Scientist: How does an antibody grip a site where charged, polar and aromatic side chains crowd together across helices and a loop? The target is a helix-turn-helix transcriptional regulator from Bacillales.

Its sequence is: MPSHVIYCCIPTWYNLPLDRYLLLRGASELALARGRCRLRYLLKRANMSQAELARRTEYSRQQVSNWVNNREKIPWDAALNISYVLSCHMEELYEIVNV

The starting antibody Fv is: VH: QVQLVQSGAEVKKPGSSVKVSCKASGGNFRDYTIHWVRQAPGQGLEWIGRIFLGPGTTNYNQKFKGRATITADKSTSTAYMELSSLRSEDTAVYYCARIDGSGTYQLAYWGQGTLVTVSS VL: QIQLTQSPSSLSASVGDRVTITCSASSSVDDIYWYQQKPGKAPKAWIYYTNNLESGVPSRFSGSGSGTDYTLTISSLQPEDFATYYCQQFSNGLRTFGGGTKVEIK

The two are predicted to dock like this:
């Protein structure tokens, strides 16, 4: 997948793949939301423990555990900090689902 | 090996602003949070806020929201704390500090402190 | 927005005394962290995760507690222990210090 403009299975002839997806599906049917948290996978990919993420972001181990186990959703500023530490995009932190 | 070097002492009038700098050397500047803590003469420690230097995100003690602004310049490895609408009770030593990365959450590295005196 | 209240604000004690300092939080916290500060110096990290001593901290120091009530104890006070001790908590990217307890020579 081209990393600079397209993040999903949409043809490369547009710069905003989400916009194409919404046109094909109708905007009201394509409300998007966060599904399950992907932190467990992303931590394994980065070879980083929950404790190390907690330490680097200065969130508690319990808070990180709550996010990893879907007991709470990651707030916006925490998502910025976590994605920076994991060297990923913020949208990678969650599965994206239609609602 | 990590050093935090702060700007010099300042004397300010009530109603003005002060901007204290904190230059970090040694270690990975962008990977840590710089905290600002003040201590009035003969008084305890008071946390002002922090900046996570990579993404530039900030958190503030509610007491200072609206008056304190914490920023950073990654190109010079320098954090700044600006406090506006100064009052005499803002007279204090202002410290920058950060964690050592050992997982303790403790502020292990401290700047030398900057005395800010607010007087008419 | 958690407040920490330390007690006492100061105490006088003799070398060899057992000293206990309390730290009470306005609501439950996960852990309390302690700093030691001597006059004219920046604070030093002392106890983390409630009961773990930083490297170089003498074993006569201990920490305990849970929920809202925490203590720092010095089992046999030594001359180098005369200082001000601060408790601290953090949650959600915010930190709060207690008001400090000054331990003075009697």
């Amino acid at each position: 997948m081209p990393s600079h403009v397209i993040y999903c299975c949409i043809p490369t002839w547009y710069n905003l793949p989400l916009d194409r997806y919404l046109l094909l599906r109708g905007a009201s049917e394509l409300a998007l939301a966060r599904g399950r948290c992907r932190l467990r996978y992303l931590l394994k990919r980065a070879n980083m423990s929950q404790a190390e993420l907690a330490r680097r972001t200065e969130y508690s181990r319990q808070q990180v555990s709550n996010w990893v186990n879907n007991r709470e959703k990651i707030p916006w500023d925490a998502a910025l900090n976590i994605s920076y530490v994991l060297s990923c995009h913020m949208e990678e932190l969650y599965e994206i689902v239609n609602v | 090996q990590v050093q935090l070097v702060q700007s010099g002492a300042e004397v300010k009038k009530p109603g003005s602003s002060v901007k204290v700098s904190c230059k970090a050397s040694g270690g990975n500047f962008r990977d840590y949070t710089i905290h600002w803590v003040r201590q009035a003469p003969g008084q305890g420690l008071e946390w002002i806020g922090r900046i996570f230097l990579g993404p530039g995100t900030t958190n503030y003690n509610q007491k200072f929201k609206g008056r304190a602004t914490i920023t950073a310049d990654k190109s010079t490895s320098t954090a700044y704390m600006e406090l506006s609408s100064l009052r005499s009770e803002d007279t204090a030593v202002y410290y920058c500090a950060r964690i050592d990365g050992s997982g303790t959450y403790q502020l292990a590295y401290w700047g030398q402190g900057t005395l800010v005196t607010v007087s008419s | 927005q958690i407040q920490l209240t330390q007690s006492p604000s100061s105490l006088s004690a003799s070398v060899g005394d057992r000293v206990t300092i309390t730290c009470s939080a306005s609501s439950s916290v996960d852990d309390i962290y302690w700093y030691q500060q001597k006059p004219g110096k920046a604070p030093k990290a002392w106890i983390y995760y409630t009961n773990n001593l930083e490297s170089g901290v003498p074993s006569r120091f201990s920490g305990s507690g849970s929920g809202t009530d925490y203590t720092l104890t010095i089992s046999s006070l030594q001359p180098e222990d005369f200082a001000t001790y601060y408790c601290q908590q953090f949650s959600n990217g915010l930190r709060t210090f207690g008001g400090g307890t000054k331990v003075e020579i009697k």

Colleague: Every structure, gain, loss and tie here is computed rather than measured. Numbering runs sequentially along each chain, and each candidate is built on and compared with the current lead, the best design so far.

Scientist: Before I put heavy D31N on the order sheet, does it hurt binding?

Colleague: Yes, predicted binding suffers. Heavy Asp31 in CDR-H1 forms a salt bridge with target Arg56, while the Asn variant yields no reliable pose. The side chains are similar in size, so the lost charge is the likely cause.

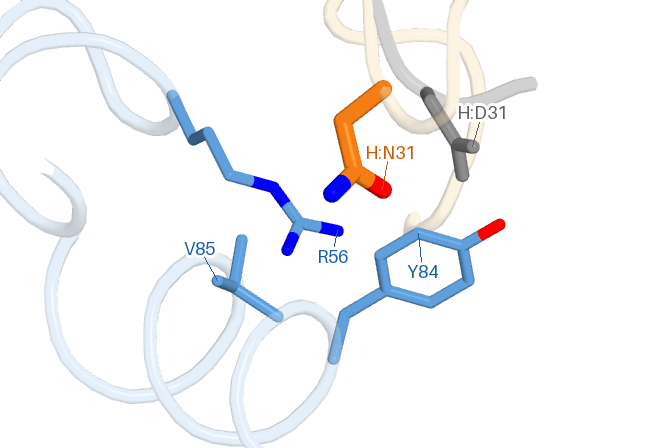
Heavy D31N near target Arg56, Tyr84 and Val85, with the old side chain gray, the new one orange and target residues blue. Dashes in these pictures mark polar contacts in a single prediction; the discussion ignores those that don't recur across predictions.

Scientist: If we swap in light G93Y, does the antibody hold on any differently?

Colleague: Yes, it is predicted to hold on better, and becomes the current lead. Light Gly93 in CDR-L3 only grazes target Tyr59. Tyrosine packs against that ring and makes a backbone-to-backbone hydrogen bond with target Glu58. Light Phe90 and Asn92 also gain packing on target Glu58 and Gln63, respectively, suggesting a snugger loop.

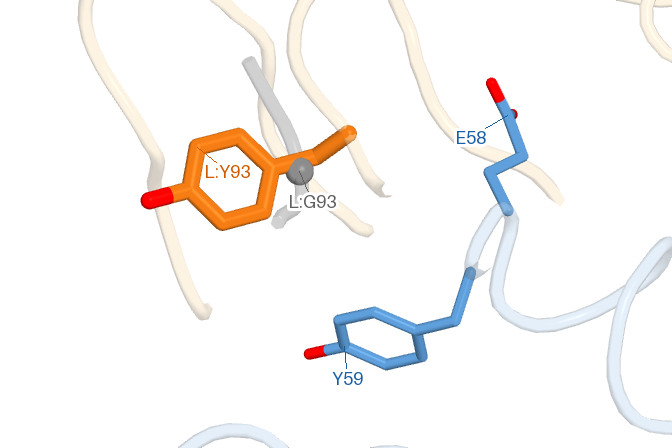
Light G93Y beside target Glu58 and Tyr59.

Scientist: Is heavy G103K bad news for binding?

Colleague: No, the prediction is good news, and it joins the current lead. Heavy Gly103 in CDR-H3 has a backbone hydrogen bond to target Arg55. Lysine only brushes that residue, and the backbone of heavy Ser102 bonds to it instead. Heavy His35 and Phe52 gain packing while heavy Thr57 and light Asn92 lose some, so the benefit may be indirect.

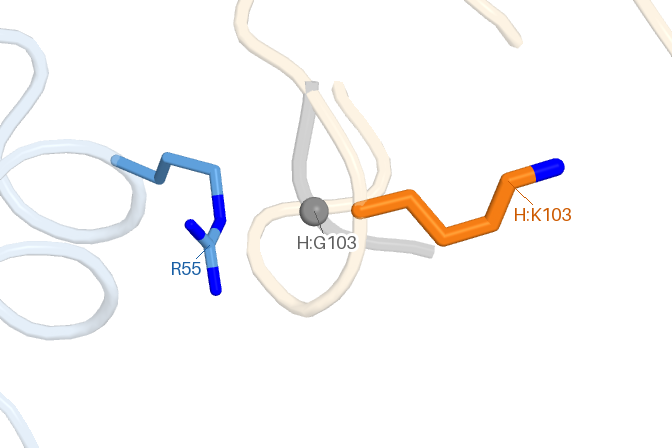
Heavy G103K beside target Arg55.

Scientist: Before I order heavy G54K, does it hurt binding?

Colleague: Yes, predicted binding suffers badly. Heavy Gly54 in CDR-H2 just reaches target Tyr84, and with lysine the complex cannot be placed confidently. The loop may need glycine's small size or backbone freedom.

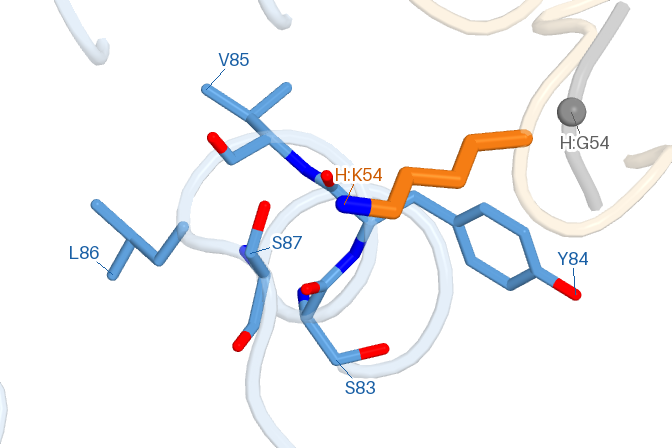
Heavy G54K laid onto the current lead's pose, near target Ser83 through Ser87.

Scientist: With heavy G101S, does the hold change?

Colleague: Not really; it is modelled as about the same, so glycine stays. Serine keeps this CDR-H3 position's backbone hydrogen bond to target Arg55 and packs against target Arg55 and Arg56. Other contacts come and go, including the loss of heavy Ser102's bond, perhaps cancelling any gain.

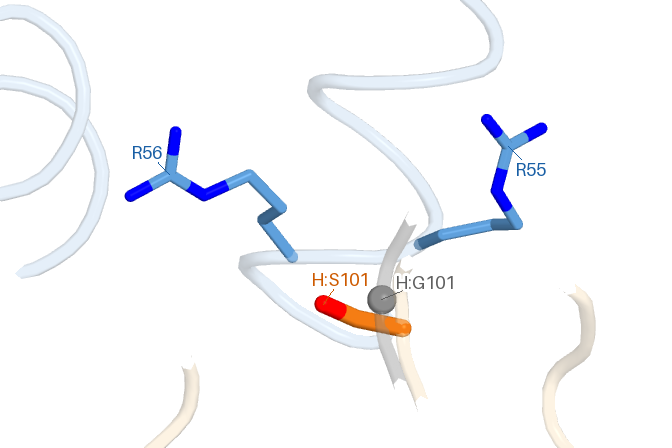
Heavy G101S beside target Arg55 and Arg56.

Scientist: Would light R95D be bad news?

Colleague: Yes, very bad news in the prediction. Light Arg95 in CDR-L3 forms a salt bridge with target Glu58, and no dependable pose emerges with aspartate. An acid facing another acid probably turns attraction into repulsion.

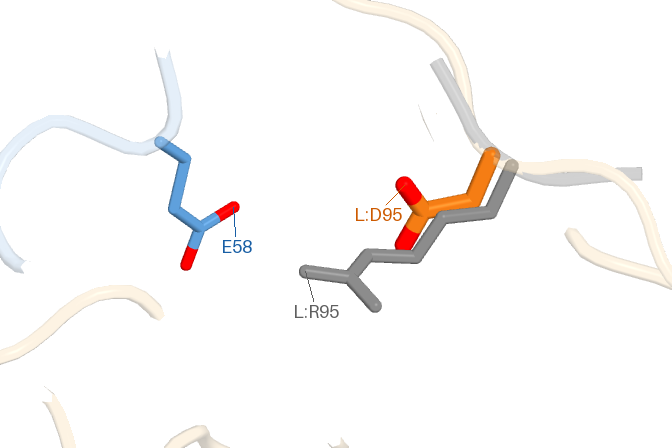
Light R95D beside target Glu58.

Scientist: Before heavy G101D goes on the order sheet, does it cost any binding?

Colleague: Yes, computed binding drops. Glycine's backbone bond to target Arg55 disappears, and aspartate finds no lasting contact, despite the nearby target arginines. A new backbone bond from heavy Arg30 to target Tyr84 apparently does not compensate.

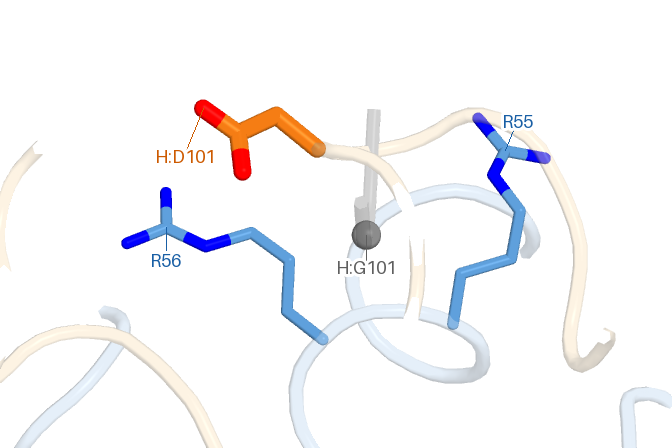
Heavy G101D near target Arg55 and Arg56.

Scientist: If we swap in heavy Y105R, is the grip any different?

Colleague: Yes, the predicted grip is far weaker. Heavy Tyr105 in CDR-H3 lies against target Ala54, Arg55, Glu58 and Tyr59, and hydrogen-bonds to that tyrosine's backbone. Arginine keeps the bond but packs only against target Arg55, and brings positive charge near target Arg61. Heavy Gly101 and Ser102 also lose their backbone bonds to the target. Lost contacts and repulsion probably both contribute.

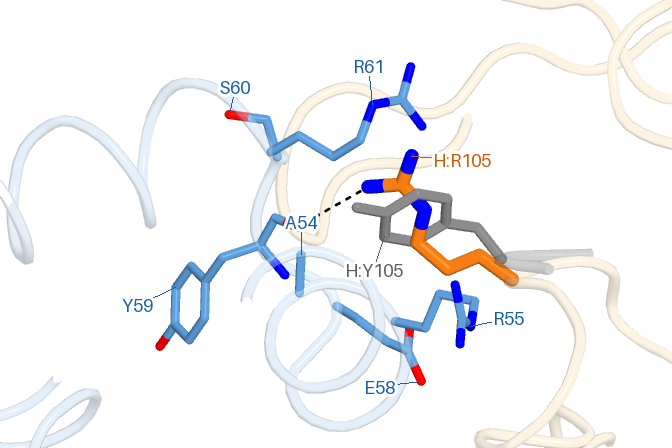
Heavy Y105R among target Ala54, Arg55, Glu58, Tyr59 and Arg61.

Scientist: Is heavy G54Q bad news for the antibody?

Colleague: Yes, it is predicted to bind far worse. Where glycine skims target Tyr84, glutamine gives no trustworthy pose. A neutral side chain fails as lysine does, which points to bulk or backbone shape more than charge.

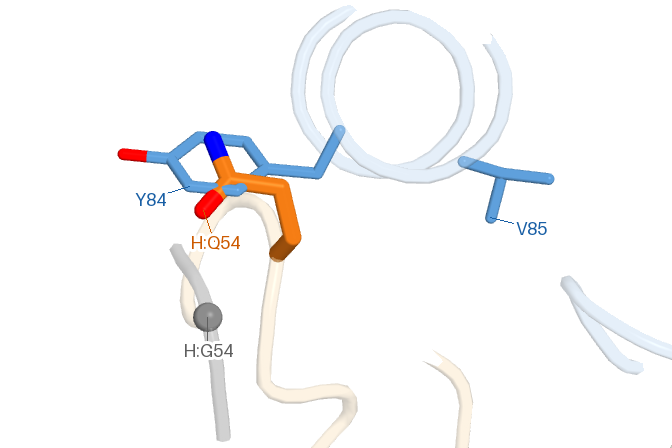
Heavy G54Q laid onto the current lead's pose, near target Tyr84 and Val85.

Scientist: Before I order heavy R50Y, does binding suffer?

Colleague: Yes, severely, by the prediction. Heavy Arg50 in CDR-H2 hydrogen-bonds to the backbone of target Thr57. Tyrosine instead rests against target Glu58, while heavy Tyr105 loses its packing there. A ring seems a poor substitute for that bond and a positive charge near the acid.

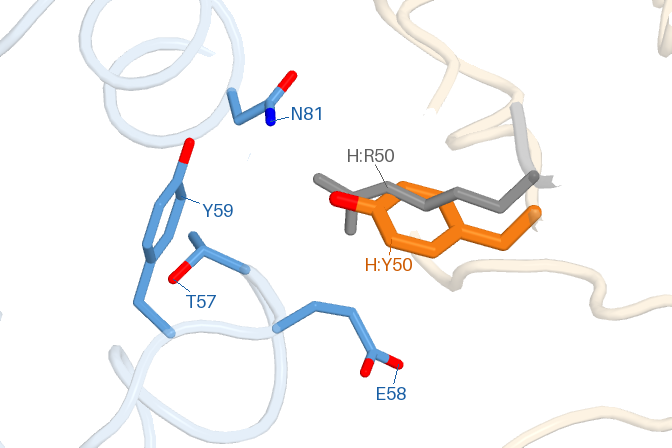
Heavy R50Y near target Thr57, Glu58, Tyr59 and Asn81.

Scientist: Does swapping in heavy G101E alter the hold?

Colleague: Yes, the modelled hold weakens. Glutamate keeps the backbone bond to target Arg55 and leans on target Arg56, and light Asp31 gains a salt bridge with target Arg61. However, heavy Ser102 loses its bond and heavy Phe52 some packing. Serine at heavy 101 shares those losses without penalty, so they don't explain this. Since both acids fare worse, negative charge may be unwelcome here.

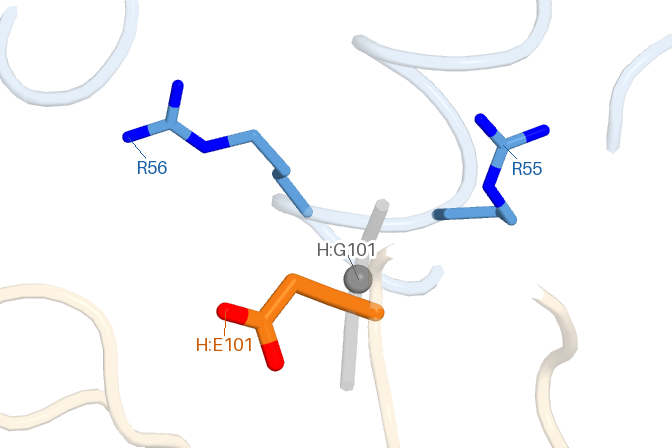
Heavy G101E beside target Arg55 and Arg56.

Scientist: Does heavy L53P spell bad news?

Colleague: No, it's good news for predicted binding, and the current lead takes it on. Neither leucine nor proline makes steady target contact from this CDR-H2 position. Elsewhere, heavy Asp31 gains a hydrogen bond to target Tyr84, heavy Phe52 packs against that ring, and heavy Arg50 against target Glu58, though some other packing is lost. Proline may set the loop in a favorable shape.

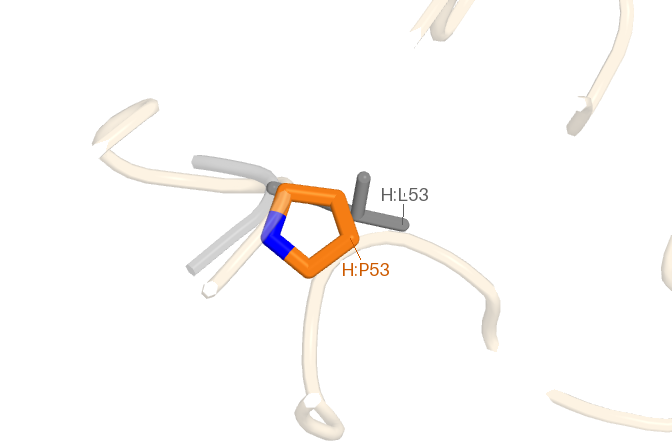
Heavy L53P, with no target residue close enough to draw.

Scientist: Before I add light N92D to the order, does it hurt?

Colleague: No, it is computed as essentially neutral and is not kept. Both residues at this CDR-L3 position pack against target Tyr59 and hydrogen-bond to the backbone and side chain of target Ser60. Aspartate adds contact with target Gln63, to no evident benefit.

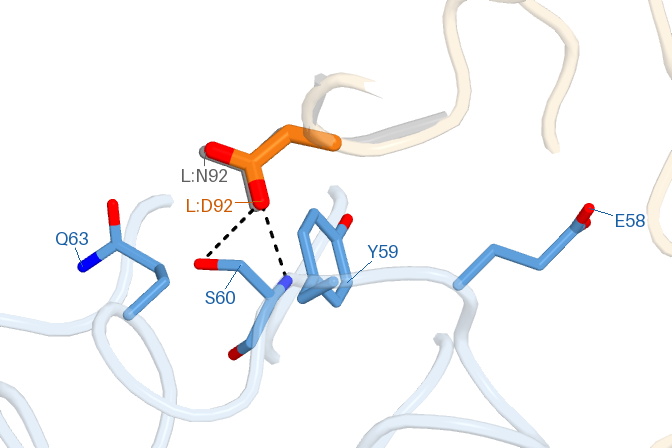
Light N92D near target Glu58, Tyr59, Ser60 and Gln63.

Scientist: With heavy T104S, does the antibody hold on differently?

Colleague: Not really; the predicted hold is much the same, and threonine stays. Both only graze target Arg55 from CDR-H3, so threonine's extra methyl seems to matter little.

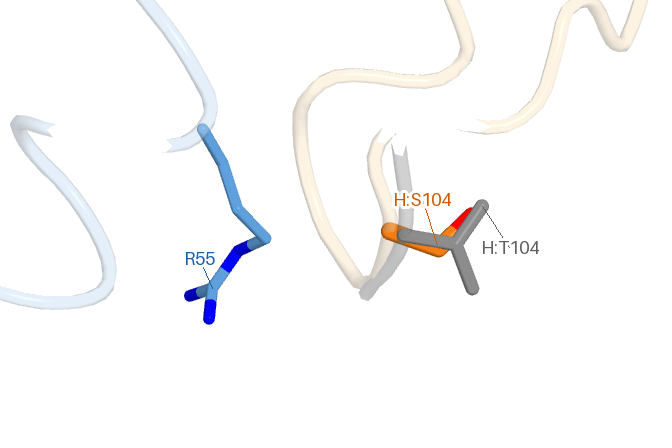
Heavy T104S beside target Arg55.

Scientist: Is the heavy D31I mutation bad news?

Colleague: Yes, expected binding falls sharply. In the current lead, heavy Asp31 hydrogen-bonds to target Tyr84. Isoleucine's side chain cannot, and no convincing pose results. Taken with the asparagine result, this suggests a preference for the carboxylate.

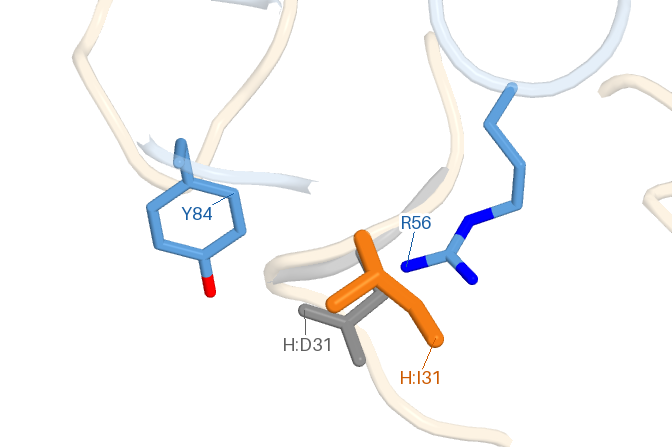
Heavy D31I laid onto the current lead's pose, near target Arg56 and Tyr84.

Scientist: Before I order light F90L, does it weaken binding?

Colleague: No, the prediction is essentially neutral, and the current lead stands. Light Phe90 in CDR-L3 sits against target Glu58 and Tyr59, whereas leucine scarcely reaches the glutamate. That packing appears dispensable.

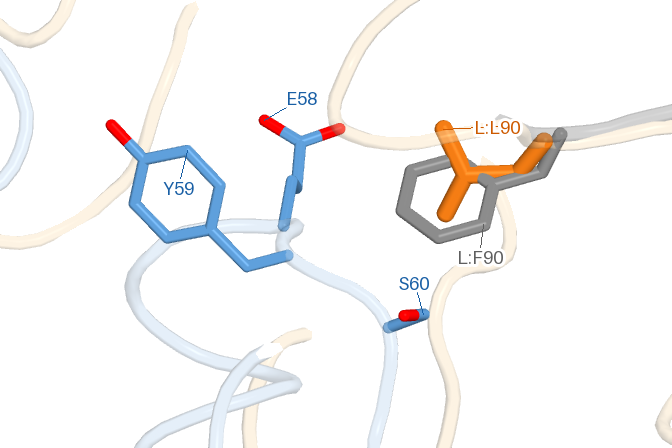
Light F90L near target Glu58, Tyr59 and Ser60.

Scientist: If we swap in light N92L, does the grip change?

Colleague: Yes, it is predicted to loosen. Leucine loses asparagine's hydrogen bonds to target Ser60 and its packing against target Tyr59. Light Tyr93 also loses its backbone bond to target Glu58. Since aspartate is tolerated, the position probably needs a small polar group.

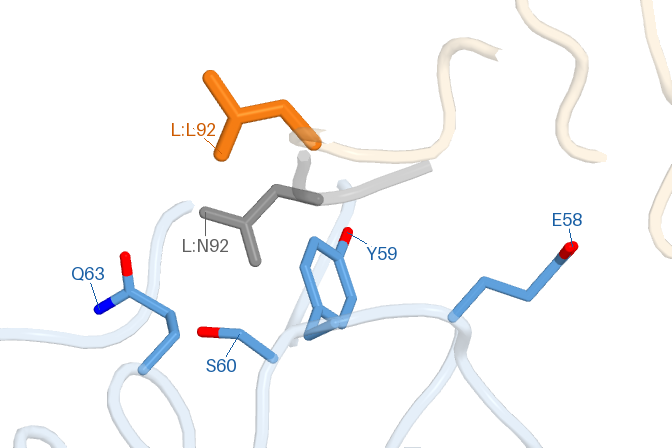
Light N92L near target Glu58, Tyr59, Ser60 and Gln63.

Scientist: Would light F90H be bad news for binding?

Colleague: No, neither good nor bad in the prediction, so phenylalanine stays. Histidine gives up the packing against target Glu58 and Tyr59, while heavy His35 gains some on that glutamate. As with leucine, the lost contacts seem to cost little.

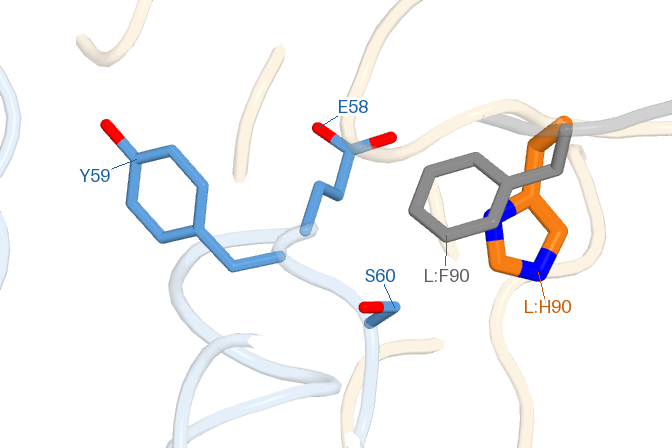
Light F90H near target Glu58, Tyr59 and Ser60.

Scientist: Which candidate ranks best overall?

Colleague: The one carrying heavy L53P/G103K and light G93Y. It is predicted to bind far better than the start, with a confidently modelled interface.

Its sequence is: VH: QVQLVQSGAEVKKPGSSVKVSCKASGGNFRDYTIHWVRQAPGQGLEWIGRIFPGPGTTNYNQKFKGRATITADKSTSTAYMELSSLRSEDTAVYYCARIDGSKTYQLAYWGQGTLVTVSS VL: QIQLTQSPSSLSASVGDRVTITCSASSSVDDIYWYQQKPGKAPKAWIYYTNNLESGVPSRFSGSGSGTDYTLTISSLQPEDFATYYCQQFSNYLRTFGGGTKVEIK

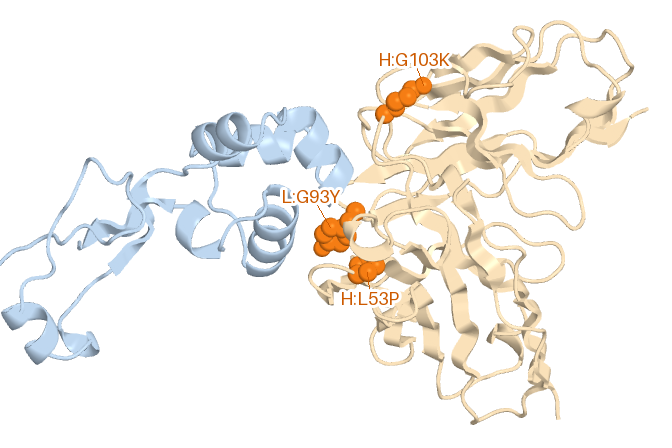
The whole final complex, with the target pale blue, the antibody pale orange and side chains that differ from the start as orange spheres.

Scientist: So what does this target want from a binder?

Colleague: The predictions favor surrounding target Glu58 with positive charge from heavy Arg50 and light Arg95, plus hydrogen bonds from heavy Thr33 and His35. They favor tyrosines at heavy 105 and light 93, which pack against target Tyr59 and bond to that loop's backbone, and Asn or Asp at light 92 for target Ser60.

On the helix bearing target Asn81 and Tyr84, heavy Phe52, Pro55 and Thr57 supply packing, and heavy Asp31 a hydrogen bond. Proline at heavy 53, glycine at heavy 54 and lysine at heavy 103 are favored despite little direct contact, possibly through loop shape. Light 90 and heavy 104 tolerate the changes tried.

The predictions argue against long side chains at heavy 54, acids at heavy 101, arginine at heavy 105, leucine at light 92, and giving up either the acid at heavy 31 or the arginines around target Glu58.